# A minibinder against a dienelactone hydrolase

The binder covers a mixed surface on a dienelactone hydrolase from Paracoccaceae. Helices and loops present aromatic rings, leucines and prolines, along with arginines and a run of acidic side chains. The binder, 93 residues long, lays its second helix across this surface, flanked by its first and third.

All structures and outcomes here come from computer modelling and may not reflect real binding.

Target sequence: MAHILLFHSVLGLRPVEHGLADKWRAAGHKVTLPDLFDGRTAETYDDGFAILRDITLDEVSARALKGAGEVPTDSVLAGVSMGAGMASRAWETLPEAKGILFLAGPAPWVSHAAGTPVQMHAAKPEPFDEESVFEDWEADNPGARLDVFRYEDVGHYFLDESLPDYGAEADRLCRERCLAFLSAL

Starting binder: MSEEEIKKKIDEIFKAVDELHEEFKDKNPELTRAKLMFGIVKILQAAVLGKNAEKRAKDFKERNLRLAKSEELKKAIEELMDKLIELVKEIQK

In silico complex, binder last:
Amino acid sequence: MAHILLFHSVLGLRPVEHGLADKWRAAGHKVTLPDLFDGRTAETYDDGFAILRDITLDEVSARALKGAGEVPTDSVLAGVSMGAGMASRAWETLPEAKGILFLAGPAPWVSHAAGTPVQMHAAKPEPFDEESVFEDWEADNPGARLDVFRYEDVGHYFLDESLPDYGAEADRLCRERCLAFLSAL
Amino acid sequence: MSEEEIKKKIDEIFKAVDELHEEFKDKNPELTRAKLMFGIVKILQAAVLGKNAEKRAKDFKERNLRLAKSEELKKAIEELMDKLIELVKEIQK
């Protein structure tokens, strides 16, 4: 059993995040899922970034750090895209974090990453980043126990069945891998 | 640089993305607002943590210049990306 702090994507807190959390709860984990956008959601990237601009990146980050202060110090940190970045930000303040799940893209390493189990899941090709970004990120790993999973023929938010990004096989496999990761901690 | 100054410069960059998108959205569909914004947000998150953000910003600039189909768009991208690179440098000072 782990306590997971899960951060949502730039589209806001939507059914896909609730579905992830519900699946992990059904497996016996506790999930904290902060709403960084105060109930606002988007159905397009443009609208999601408009929400982020209105709230500001600084305020969203402050909300993520508040969530980090309200969970056990050995929690698992997880996030989807923008939320992976917020998980990395929270990880900076939680050197005892048990594990990290970066969904839909990598996020910056922290200085105390050595020894921490980490999974990163992303589309290949990623529509928004060159492959060299992933190569450089993997080379920059400061000693985390990293597993990288890439998924072909899907878009950026491949877990979200409400989007054209969605890939059913990638979704299934990603969720299986996340559960196995959480069980092995 | 103060927290307020950083916030103001981030706002200026986001506004510049919106202006670039509105001016060029019909002329260069491969260069979308989302593609710019995902990259910029990730670079800014990296800059706060002191992680290769300047290199990533320069690489991002080069990628977006390759996607530009006109000299007018290349100039607009160059101006936007130079603002981002300068902000990254200031954050990491």

Each variant is compared with its parent, the best design so far. Swaps are always in the binder, and target residues are labelled as such.

## K7->E + F38->H

Relative to the parent, K7->E + F38->H is predicted to favor complex formation. In helix 1, E7 keeps the contact with target T56 and adds a hydrogen bond to the backbone of target D58. In helix 2, F38 lies against target Y45, F49, F128 and H156. Histidine retains only target F128 but hydrogen-bonds to target D129, so a polar ring may suit this border between aromatic and acidic surface. Both swaps are carried forward.

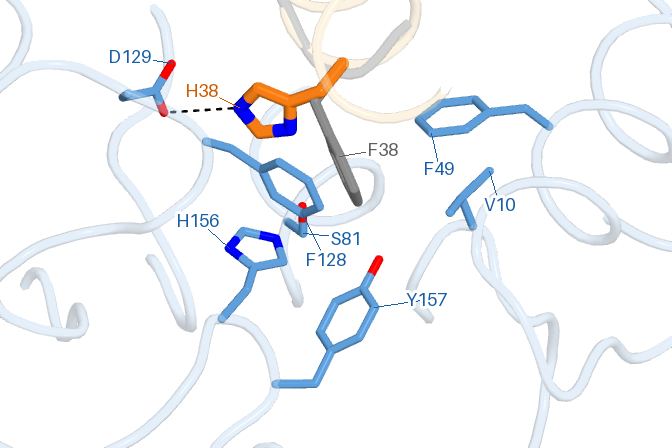
F38->H, with the old side chain in gray, the new in orange, and target residues including F49, F128, D129 and H156 in blue. Each close-up shows one of several predicted models, with close polar atoms joined by dashes; the text counts only contacts that most of the models share.

## K15->E + G50->K

Model output for K15->E + G50->K shows improved binding. Position 15 in helix 1 only grazes target R53 with either side chain, and loop position 50 makes no lasting contact. The contacts do not explain the gain, though a negative charge near the arginine may help. Both swaps are kept.

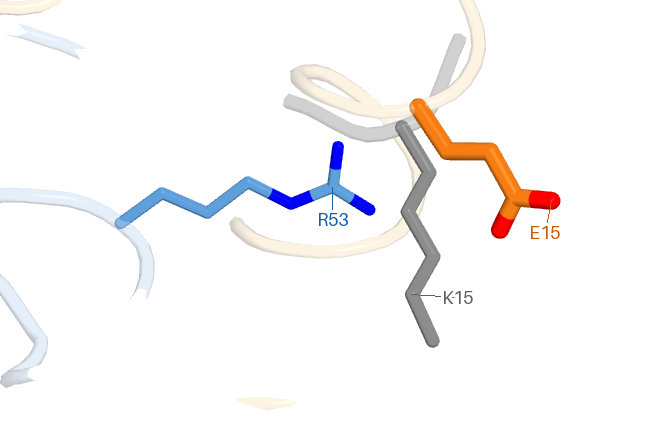
K15->E beside target R53.

## E7->K + E15->S

As a variant of the parent, E7->K + E15->S is expected to bind about equally well. K7 replaces a like-charge approach to target D58 with a salt bridge, and S15 hydrogen-bonds to target R53. These attractive pairings bring no net gain, and the parent stays.

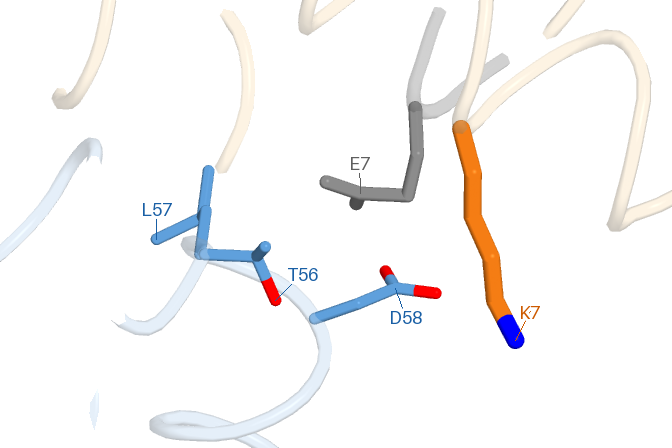
E7->K beside target T56, L57 and D58.

## E7->H + L49->N + R63->K

This variant, set against the parent, is a far weaker binder in the model. H7 still touches target T56. In helix 2, L49 rests on target S88, R89, E92 and P108, whereas asparagine keeps just the proline and a hydrogen bond to the serine. In helix 3, K63 loses arginine's salt bridge to target E130 and its bond to the backbone of target F128. Lost leucine packing is a plausible cause, though not isolated.

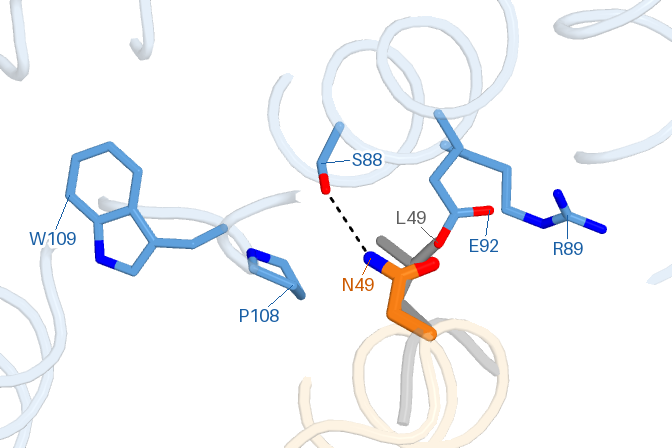
L49->N among target S88, R89, E92 and P108.

## E7->K + E15->K + H38->F

Relative to the parent, these three reversions are predicted to disfavor complex formation. K7 touches target D58, and K15 brushes target R53. F38 spreads over more of the target's aromatic rings but cannot hydrogen-bond to target D129. Since K7 was tolerated earlier, the loss more likely arises at position 15 or 38.

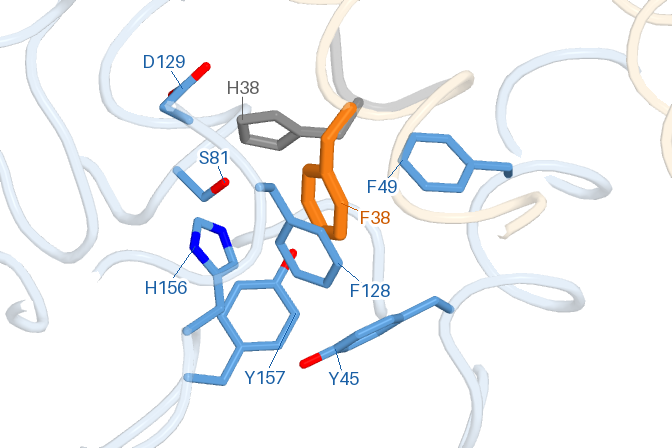
H38->F among target Y45, F49, F128, D129, H156 and Y157.

## K35->V + M37->W + Q45->Y

The model gives this trio of helix 2 swaps greatly impaired binding. V35 and W37 keep their respective partners, target F128 and F49. Tyrosine at 45 reaches target L57, G85 and M86 but gives up glutamine's hydrogen bond to the backbone of target M82. Binder residues 41, 49 and 51 also lose contacts, suggesting that the larger rings disturb the helix's seating.

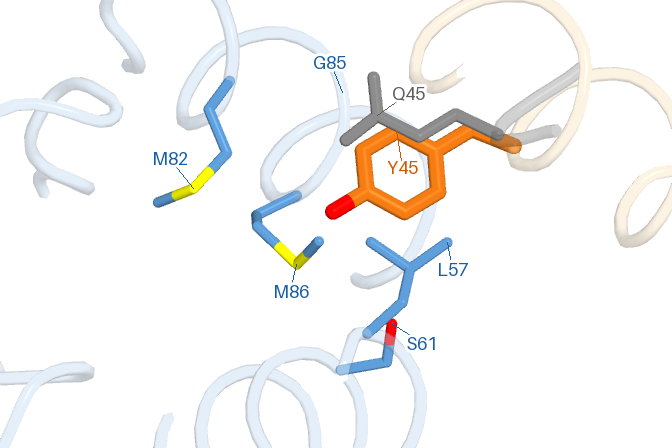
Q45->Y near target L57, M82, G85 and M86.

## E7->D + V41->F

As a variant of the parent, E7->D + V41->F is a weaker predicted binder. The shorter D7 loses hold of target T56. F41, in helix 2, adds target L57 to valine's partners, target F49 and L52. However, binder L44 loses that same leucine and binder Q45 loses its hydrogen bond, so the ring may be displacing its neighbours.

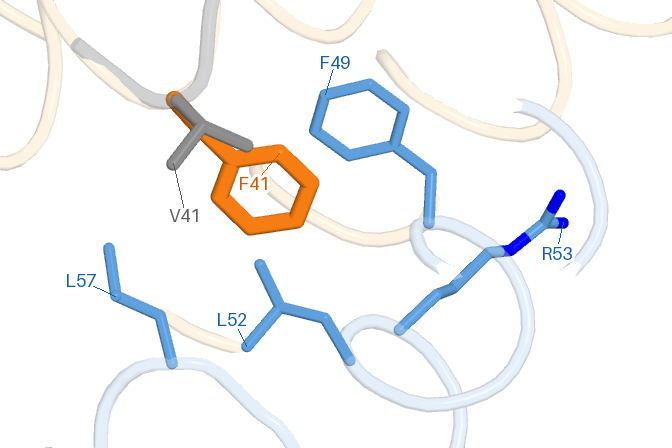
V41->F against target F49, L52, R53 and L57.

## E3->K + K51->S + D59->N

This variant, set against the parent, is computed to bind more strongly. K3 removes a helix 1 negative charge near target D58. In the loop, K51 lies across target P108, W109 and V110; serine keeps the proline and hydrogen-bonds to the tryptophan's backbone. In helix 3, D59 faces a like charge on target D136, whereas asparagine hydrogen-bonds to it and touches target V133. Relieved repulsion and new hydrogen bonds may both contribute, and all three swaps are carried forward.

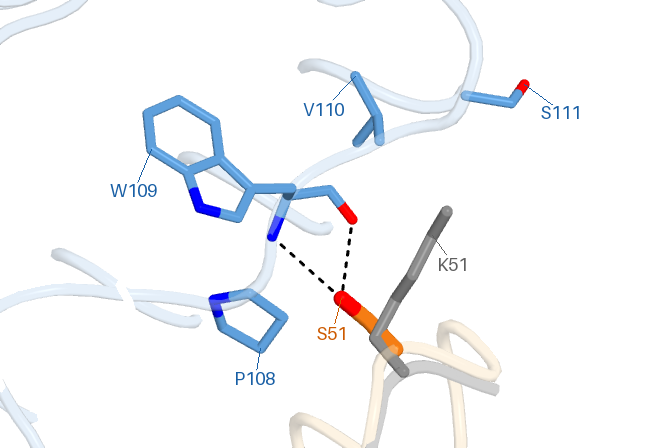
K51->S beside target P108, W109, V110 and S111.

## E7->Y + N59->V

Relative to the new parent, E7->Y + N59->V seems in the model to disfavor complex formation. Y7 touches target D58 without glutamate's backbone bond. V59 shifts from target V133 to E130 and cannot hydrogen-bond to target D136. Either missing bond could matter.

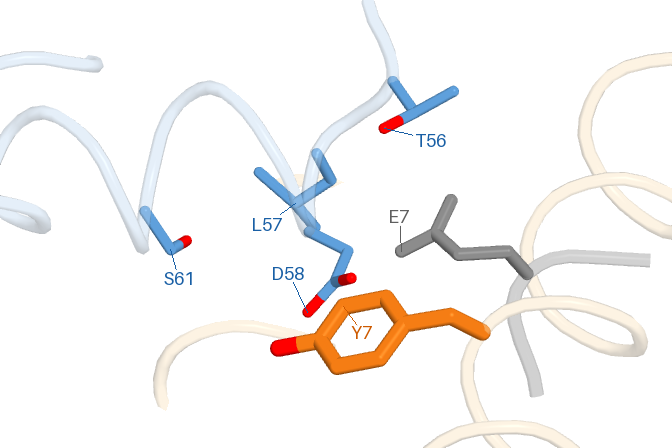
E7->Y near target T56, L57, D58 and S61.

## D11->K + A46->F

Model output for D11->K + A46->F shows essentially unaltered binding. K11, in helix 1, forfeits a salt bridge to target R53. F46, in helix 2, extends alanine's contact with target P108 to target A107 and W137. The effects may cancel, or both may be small. The parent stays.

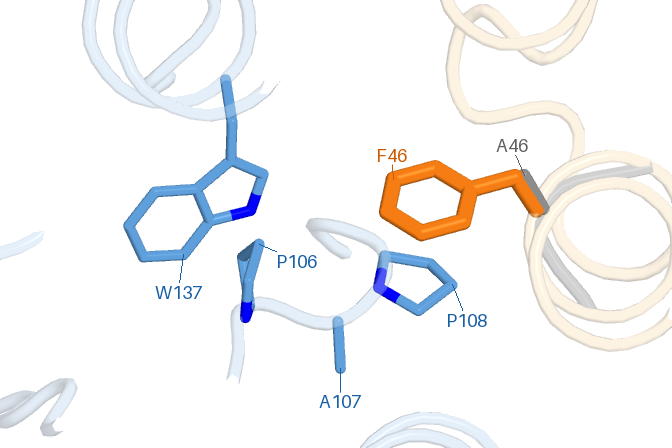
A46->F beside target P106, A107, P108 and W137.

## K3->Y + R66->E

As a variant of the parent, K3->Y + R66->E is expected to bind more weakly. Y3 hydrogen-bonds to target D58, which lysine hardly reaches. In helix 3, E66 loses arginine's salt bridge to target E130. Reversing a charge beside this acidic stretch is the likelier cost.

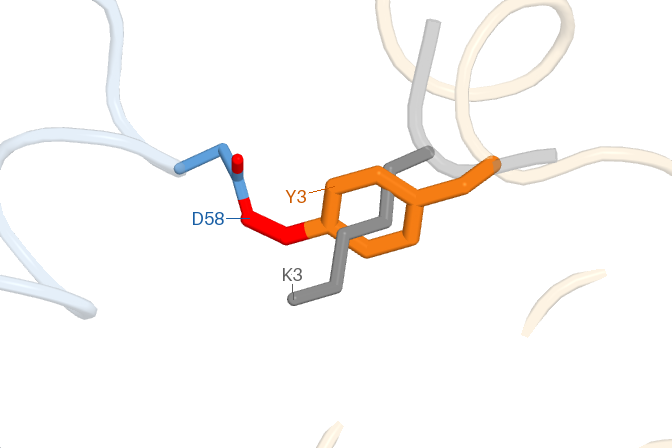
K3->Y beside target D58.

## V48->D + K55->R + R63->S

This variant, set against the parent, is a roughly equivalent binder in the model. In helix 2, D48 turns valine's packing against target R89 into a salt bridge. In helix 3, R55 pairs with both target D136 and D140, where lysine bridges only the latter. S63 loses the bond to the backbone of target F128 but hydrogen-bonds to target E130. Polar contacts appear somewhat interchangeable here, and the parent stays.

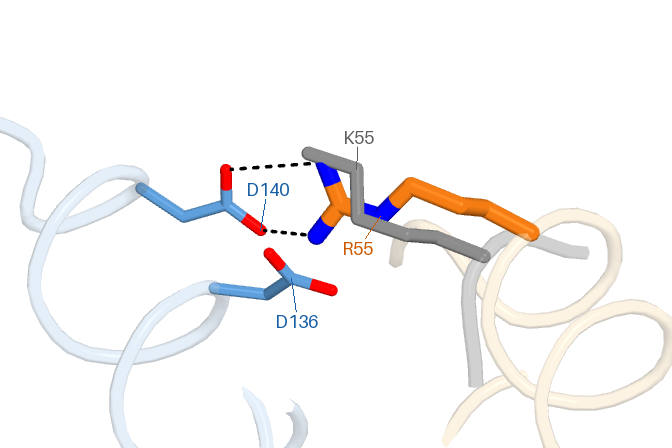
K55->R with target D136 and D140.

## D11->Y + N59->A + R66->Q

Relative to the parent, this combination is predicted to disfavor complex formation. Y11 rests against target R53 in place of a salt bridge. A59 loses target V133 and D136, and Q66 loses target E130. Binder S51 also lets go of its partners. With so many links removed, no one swap can be blamed.

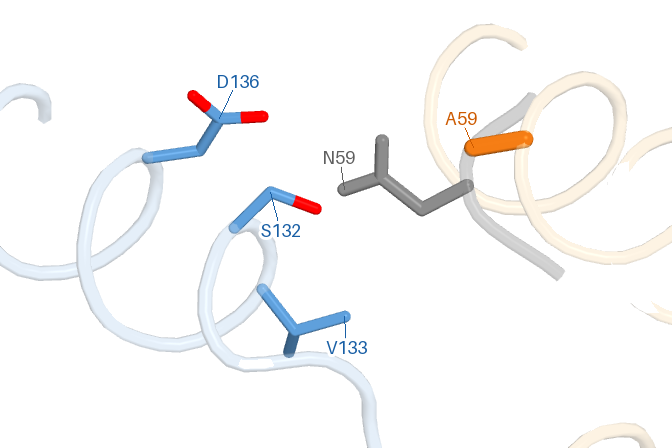
N59->A near target S132, V133 and D136.

## E7->Y + S51->W

The model gives E7->Y + S51->W sharply impaired binding. Y7 hydrogen-bonds to target D58 but leaves target T56. W51 covers target P106, A107, P108 and W137 at the expense of serine's backbone bond. Binder H38, L44 and Q45 each lose a contact, hinting that the bulky indole shifts helix 2.

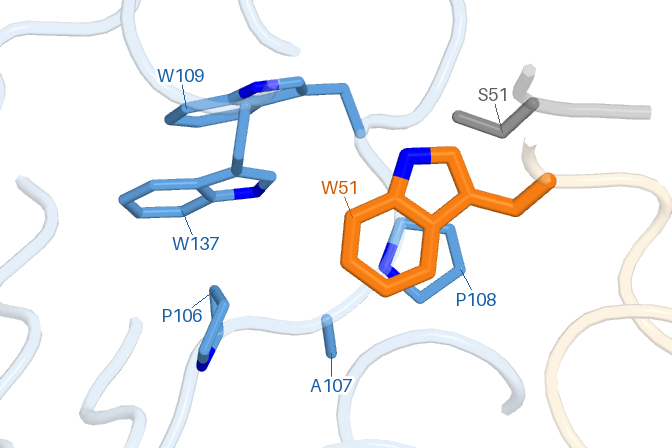
S51->W among target P106, A107, P108, W109 and W137.

## K3->R + E7->Q

As a variant of the parent, K3->R + E7->Q is predicted to be about equally effective. R3 forms a salt bridge with target D58, while Q7 keeps only target T56. Binder D11 and E15 lose their bridges to target R53, perhaps offsetting any gain. The parent stays.

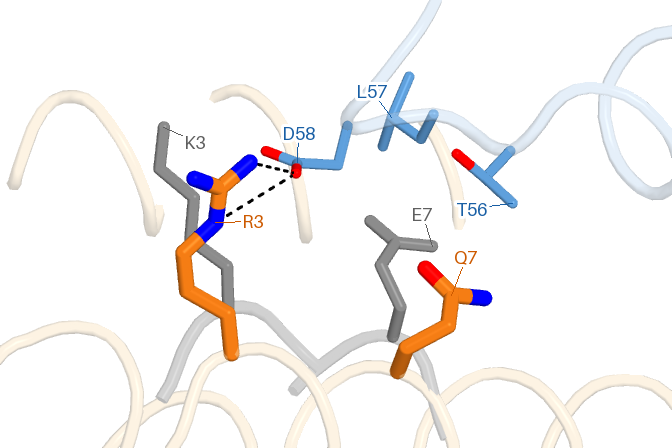
K3->R + E7->Q beside target T56, L57 and D58.

## L44->I + N59->D + R63->L

This variant, set against the parent, is a weaker computed binder. I44, in helix 2, preserves the contact with target L57. D59 again brings a like charge close to target D136, and L63 touches target E130 without bonding to the backbone of target F128. The two helix 3 swaps, both of which remove hydrogen bonds, are the likelier causes.

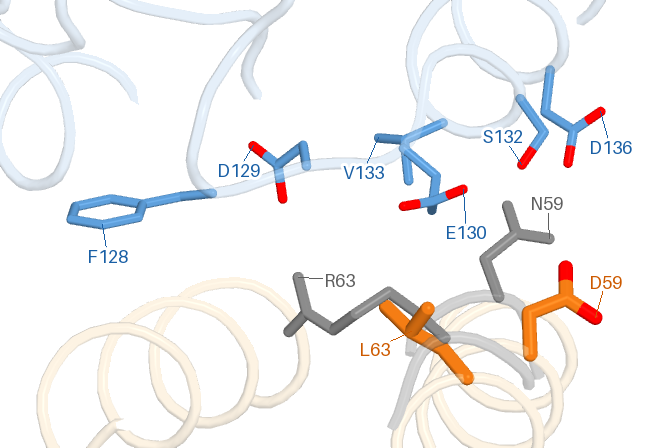
N59->D + R63->L facing target F128, D129, E130, V133 and D136.

## S51->I + R56->Y

Relative to the parent, S51->I + R56->Y is expected to disfavor complex formation. I51 moves to target V110 and S111, abandoning target P108 and the bond to the backbone of target W109. In helix 3, R56 bridges to target D129 and touches target V133, whereas tyrosine merely skims target W109 and W137. Both swaps give up a polar anchor, which probably explains the decline.

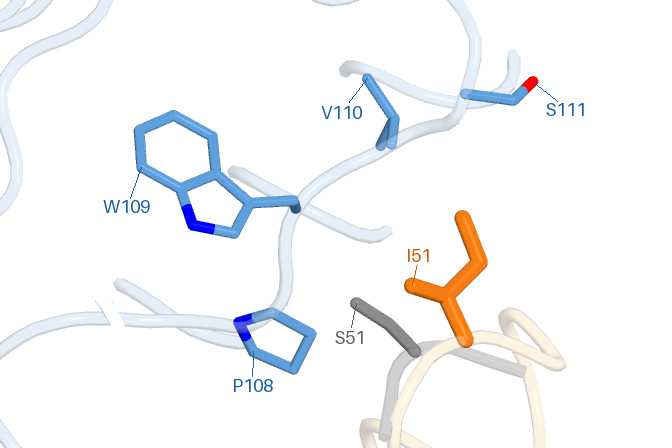
S51->I near target P108, W109, V110 and S111.

## What this target asks of a binder

The best design carries E3->K + K7->E + K15->E + F38->H + G50->K + K51->S + D59->N. Its modelled interface is confident, and its predicted binding is far better than that of the start.

Final binder: MSKEEIEKKIDEIFEAVDELHEEFKDKNPELTRAKLMHGIVKILQAAVLKSNAEKRAKNFKERNLRLAKSEELKKAIEELMDKLIELVKEIQK

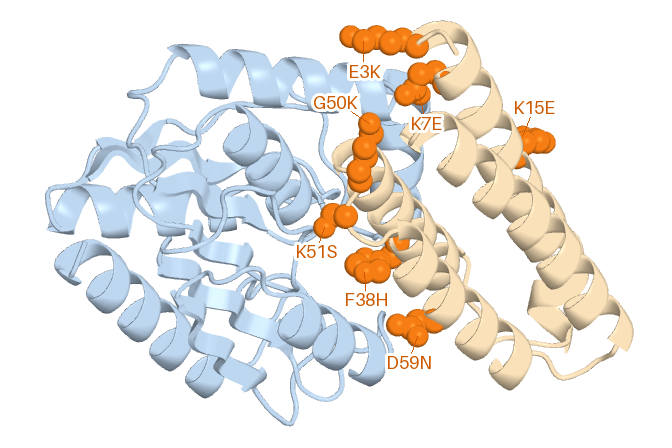
The final complex, with the target in pale blue, the binder in pale orange and the changed side chains as orange spheres.

No swap was tested alone, so these preferences are inferred from combinations. Along helix 2, the predictions favor moderately sized nonpolar side chains: binder M37, V41 and L44 over target F49, L52 and L57, and binder L49 against target S88 to E92 and P108. Between them they favor hydrogen bonding, from binder H38 to target D129 and from binder K42 and Q45 to the target's backbone. The binder's loop appears best served by a small polar residue at 51.

The flanking helices largely complement the target's charges. Binder D11, E15 and D18 surround target R53, although individual bridges there seem dispensable. On helix 3, the predictions favor basic residues at 55, 56 and 66 and a neutral amide at 59, facing target D129, E130, D136 and D140.

The predictions argue against acids at binder positions 59 and 66, the loss of leucine at 49, and large nonpolar side chains at 41, 45 and 51. A ring is tolerated at 46, but touching more of this target does not by itself improve predicted binding.